# A helical minibinder on the surface of a methyltransferase

The surface covered by this binder lay on a class I SAM-dependent methyltransferase from Alphaproteobacteria. It was formed largely by helices and loops, which offered a patchwork of nonpolar side chains, backbone groups and charged residues. A structure prediction model produced all the structures and binding outcomes described here, and none was measured.

Target sequence, possibly one domain of the protein: MSPAKPASLFDGSDEMFRREASRSRVYGEYGMGASSRWVLSNTDALVLAVDTSEEWVLSVRSAFADEPRLRAQWVDVGPVGEWGRPVSMAKRDAFPSYLSSIWDHAEQPDLVLVDGRFRVASFLTSLLRAKPGTRIIFDDYMNRPHYHVADEVLPSIEHCGRQALFVVPEWIDRPVIDRLRDRFIFVID

Starting binder, 66 residues: MKTEREKLLEEYREQLEEIIEEYNKAYDKAYDDNTDPESKAFGKWLSEYLLLVIRYYEKAIEKLEQ

The binder's first helix met the target's Met142, Asn143, Pro145 and Arg162. Its second helix ran from the target loop containing Val87, Ser88 and Met89, across the C-terminal stretch from Phe184 to Asp189, to a patch around Pro145 and His146. A script chose the substitutions, and each mutant was made from and compared with the baseline, meaning the best design up to that point.

## The first helix and the target's Asn143

Tyr12Leu was predicted to bind more weakly than the starting design. The binder's tyrosine had rested against the target's Asn143 and Pro145 while hydrogen bonding to the backbone of Met142. Leucine preserved the packing but had no hydroxyl for the bond, a likely cause of the decline. The binder's Tyr56 also lost contact with the target's Val149 and Phe184. Tyr12 was retained.

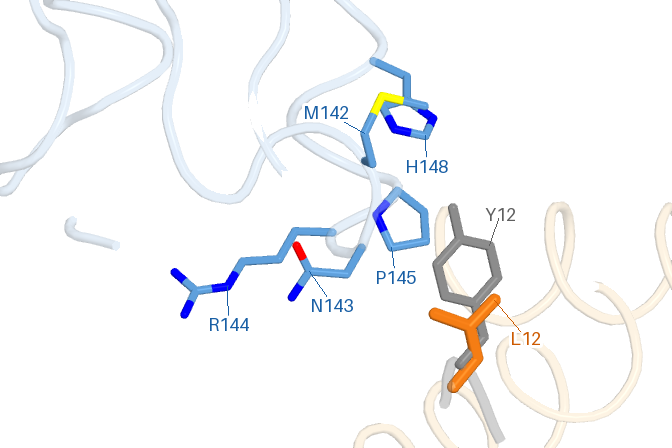
Tyr12Leu near the target's Met142, Asn143 and Pro145, with the old side chain in gray, the new one in orange and target residues in blue. Only one of the repeated predictions is pictured each time, with dashes for its possible hydrogen bonds; a bond that most other predictions lack is treated as absent in the text.

Gln15Asn scored about level with the baseline and was not kept. Glutamine had only grazed the target's Asn143, and the shorter amide did the same. The binder's Tyr56 slipped away from the target's Val149 at no evident cost.

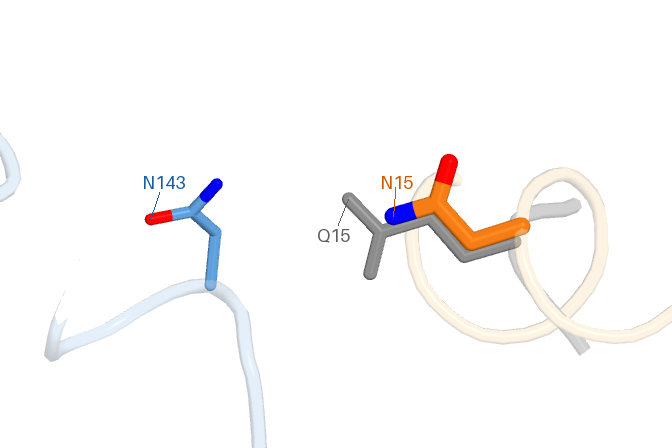
Gln15Asn beside the target's Asn143.

With Gln15Val, the prediction was again essentially unchanged. Valine made no lasting contact with the target, suggesting that glutamine's light touch on Asn143 had contributed little. The baseline stayed as it was.

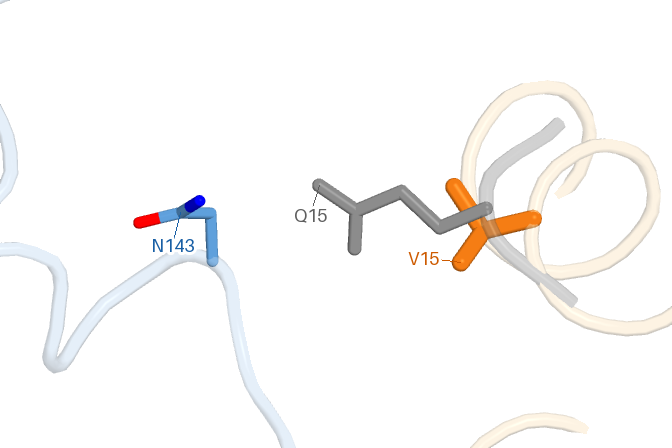
Gln15Val shown with Asn143 of the target.

Glu11Trp came out neither ahead nor behind. The binder gave up a salt bridge to the target's Arg162, but tryptophan lay against the target's Asn143 and hydrogen bonded to its backbone. An indole offers both a broad face and a hydrogen bond donor, which may have compensated for the missing ion pair. The substitution was not adopted.

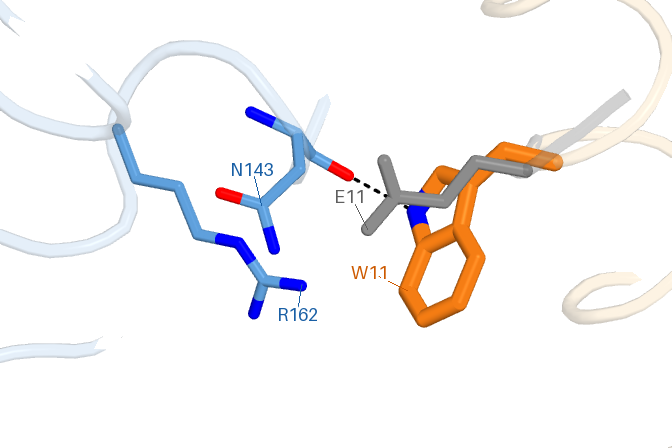
Glu11Trp with the target's Asn143 and Arg162.

Glu11Pro scored far below the baseline and was discarded. The salt bridge to the target's Arg162 disappeared again, this time with nothing in its place. Proline also lacks a backbone amide hydrogen and fits poorly within a helix, so distortion of the first helix may have compounded the loss.

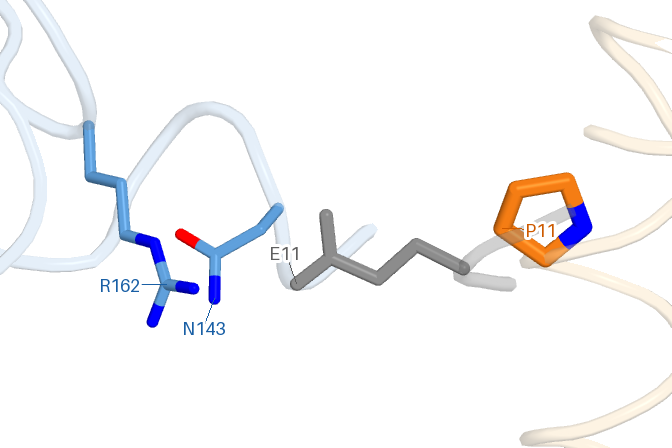
Glu11Pro near Asn143 and Arg162 of the target.

## The ends of the interface, at the target's Ser88 and Met142

Glu38Tyr was predicted to bind far worse. The glutamate, on the binder's second helix, had formed a hydrogen bond with the target's Ser88. With tyrosine there, the binder could not be placed reliably, so no new contacts could be read. A large neutral ring was perhaps a poor substitute for a flexible carboxylate beside this loop, and Glu38 stayed.

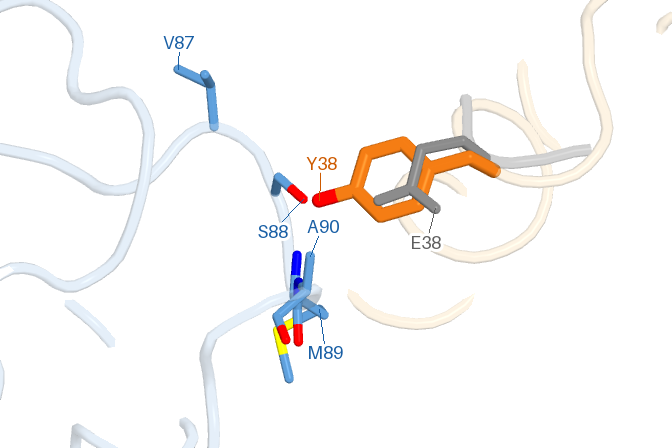
Glu38Tyr, overlaid on the earlier design's pose, with the target's Val87, Ser88, Met89 and Ala90.

Leu8Phe, near the start of the first helix, made no appreciable difference to predicted binding. Leucine had scarcely reached the target's Met142, whereas phenylalanine settled against Met142 and Asn143. Extra contact at this edge apparently brought no net benefit, and the baseline kept its leucine.

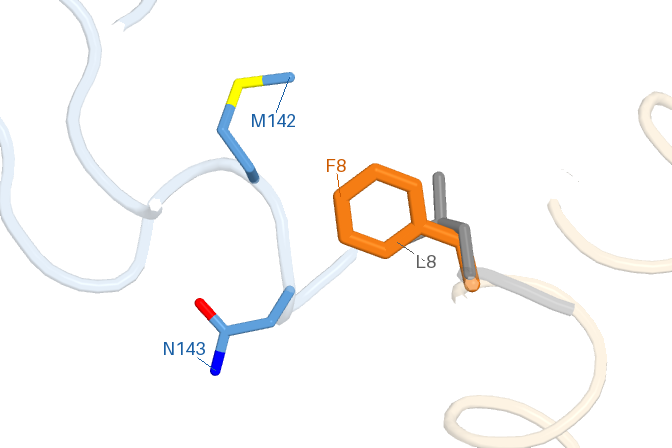
Leu8Phe beside the target's Met142 and Asn143.

## The second helix and the target's His146

Val53Thr came out far behind in the prediction and was dropped. Valine had packed against the target's His146, while the mutant had no dependable binding orientation. Threonine is nearly the same size, but carries a hydroxyl in place of a methyl group. The result therefore suggested a cost for burying a polar group here, although no contacts were available to confirm it.

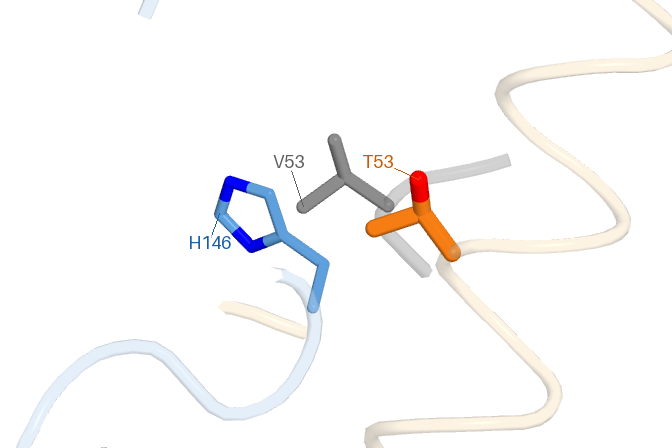
Val53Thr with the target's His146.

Tyr56Asp was predicted to bind much more weakly. The binder's aromatic ring had nestled among the target's Pro145, His146, Val149 and Phe184, and without it the arrangement of the complex became uncertain. Aspartate probably left this largely nonpolar site unfilled while introducing a charge that is costly to remove from water. The mutant was set aside.

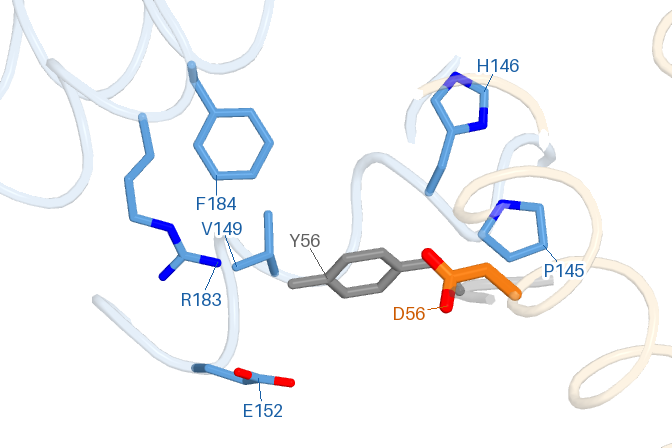
Tyr56Asp among the target's Pro145, His146, Val149 and Phe184.

## The target's Ser88 loop and C-terminal stretch

Glu38Val fell far below the baseline and was not pursued. Like tyrosine at this position, valine left the binder without a trustworthy placement, and its side chain could not reproduce the hydrogen bond to the target's Ser88. Since large and small replacements fared alike, loss of the carboxylate seemed a better explanation than size.

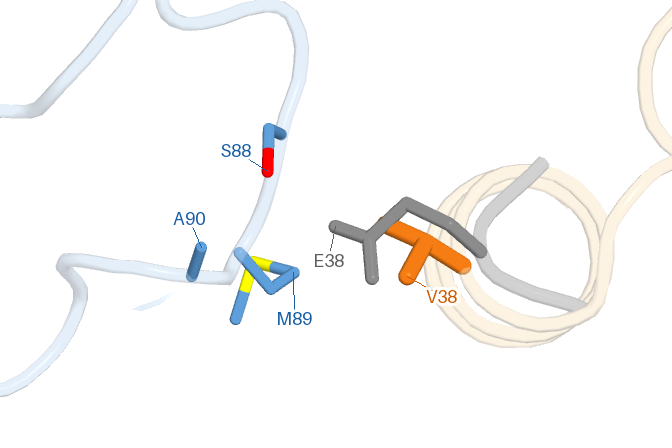
Glu38Val, superimposed on the earlier design's pose, near the target's Ser88, Met89 and Ala90.

Trp45Ile was predicted to bind more tightly and became the new baseline. Tryptophan, on the second helix, had covered the target's Met89, Phe186 and Ile188 and hydrogen bonded to the backbone of Phe186. Isoleucine kept only the packing against Met89 and Phe186. Meanwhile the binder's Phe42 reached the target's Met89, and its Glu11 gained contact with the target's Asn143 and a salt bridge to Arg144.

There were other losses too: the binder's Tyr49 parted from the target's Asp189, and its Glu38 no longer bonded to Ser88, so that bond alone could hardly explain the sensitivity of position 38. The smaller side chain may have let the helices seat more comfortably, but the contacts did not clearly account for the gain.

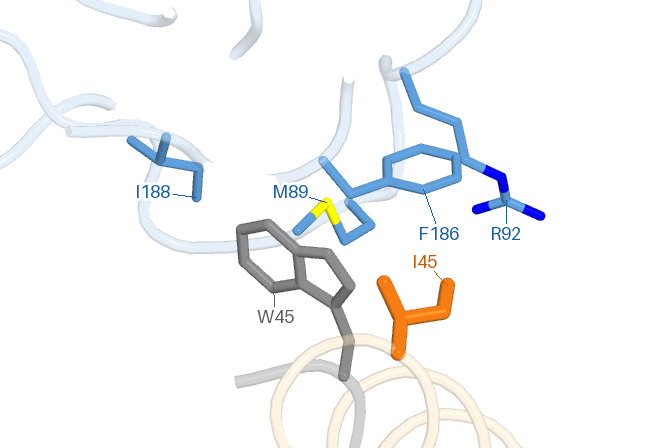
Trp45Ile with the target's Met89, Arg92, Phe186 and Ile188.

## The middle of the first helix

Glu17Ala scored on a par with the Ile45 baseline and was not carried forward. Neither side chain engaged the target in any sustained way, consistent with a position whose charge mattered little to recognition.

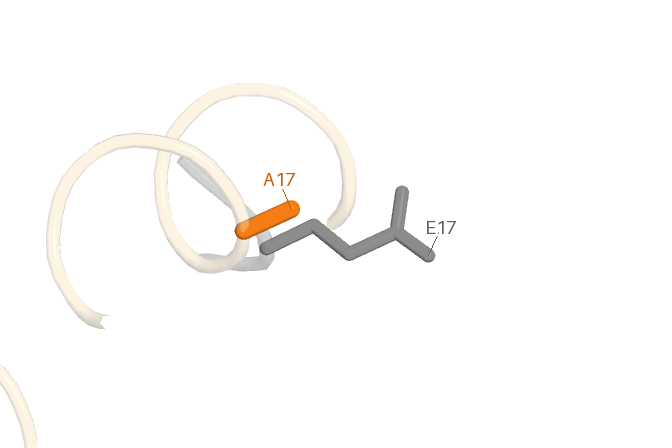
Glu17Ala on the binder, with no target residue near enough to be drawn.

The prediction put Gln15Phe behind the baseline, so glutamine remained. In this background, glutamine had brushed the target's Asn143, Arg144 and Pro145, whereas phenylalanine only skimmed Arg144. Elsewhere, the binder's Ile45 met the target's Arg92, and its Arg55 came close to the target's similarly charged Arg183. Because asparagine and valine had been tolerated earlier, the ring's bulk may have nudged the binder into a less favorable position.

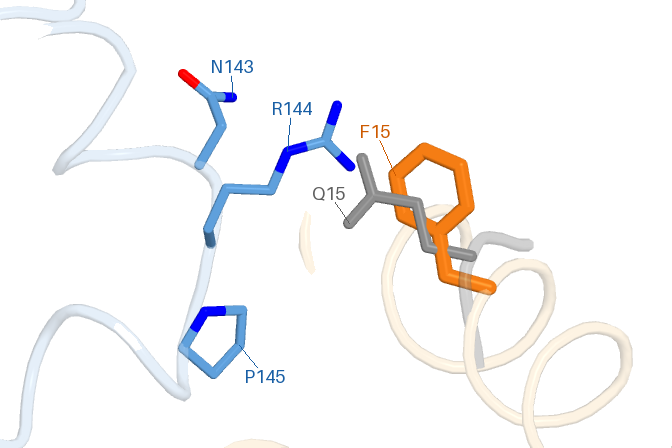
Gln15Phe alongside the target's Asn143, Arg144 and Pro145.

## Along the binding face of the second helix

Ala41Asp scored above the baseline and was carried forward alongside Ile45. Alanine had made no persistent contact, but aspartate formed a salt bridge with the target's Arg92. This pairing of opposite charges plausibly drove the improvement, though other contacts shifted with it. The binder's Glu22 paired with the target's Arg85, its Glu38 regained the bond to Ser88, and its Glu11 lost the bridge to Arg144.

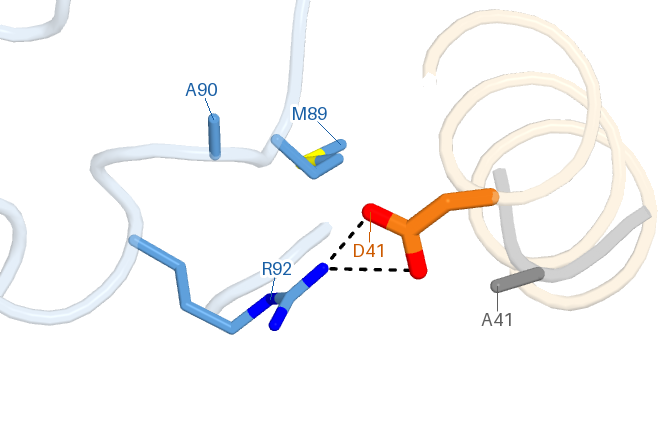
Ala41Asp near the target's Met89, Ala90 and Arg92.

Tyr56Phe was predicted to bind about as well as the Ala41Asp/Trp45Ile baseline. Phenylalanine preserved the packing against the target's Pro145, His146, Val149 and Phe184, but lacked the hydrogen bond that tyrosine by then made to Glu152. The binder's Leu52 also lost touch with the target's Arg183. Taken with the aspartate mutant, this implied that the ring mattered much more than its hydroxyl. Tyr56 was left in place.

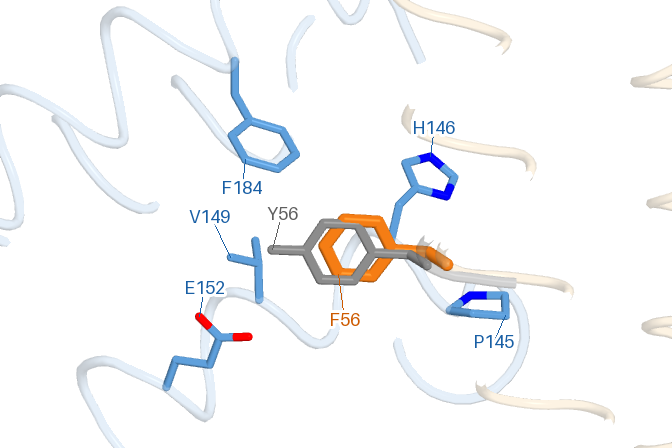
Tyr56Phe with the target's Pro145, His146, Val149, Glu152 and Phe184.

Tyr49Ala came out ahead in the prediction and was adopted. Despite its small size, alanine still touched the target's Phe186 and Val187, as tyrosine had. The binder's Ile45 gained contact with the target's Arg92, and its Val53 with Val187. Removing the ring may have allowed the helix to lie closer, outweighing a new approach between the negative charges of the binder's Glu22 and the target's Asp189.

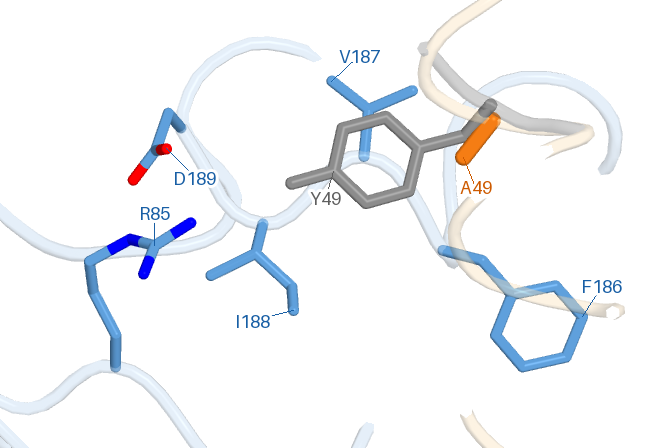
Tyr49Ala beside the target's Arg85 and its stretch from Phe186 to Asp189.

## The interface as a whole

The best design was Ala41Asp/Trp45Ile/Tyr49Ala. It was predicted to bind far better than the starting binder, and its interface was modelled with confidence.

Final binder: MKTEREKLLEEYREQLEEIIEEYNKAYDKAYDDNTDPESKDFGKILSEALLLVIRYYEKAIEKLEQ

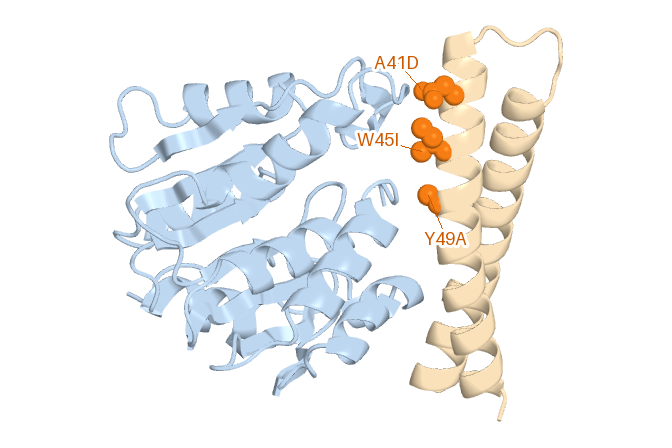
The whole final complex, with the target in pale blue, the binder in pale orange and the side chains changed by Ala41Asp/Trp45Ile/Tyr49Ala as orange spheres.

The predictions favored a binder whose second helix carried most of the interface, with nonpolar side chains sized to each site. These were an aromatic ring at position 56 for the target's Pro145, His146, Val149 and Phe184, valine at 53 against His146, and the more compact isoleucine at 45 and alanine at 49 beside Phe186. The binder's Phe42, Leu52, Tyr57 and Ala60 added packing but were never varied.

Around that core, the predictions favored carboxylates at binder positions 38 and 41, facing the target's Ser88 and Arg92, and tyrosine at 12 to reach the backbone of Met142. Position 11 accepted glutamate or tryptophan, while the changes tried at 8 and 17 offered nothing. The choices to avoid, on this computed evidence, were proline at 11, leucine at 12, bulky rings at 15, 45 and 49, loss of the acid at 38, a polar group at 53 and a short, charged side chain at 56.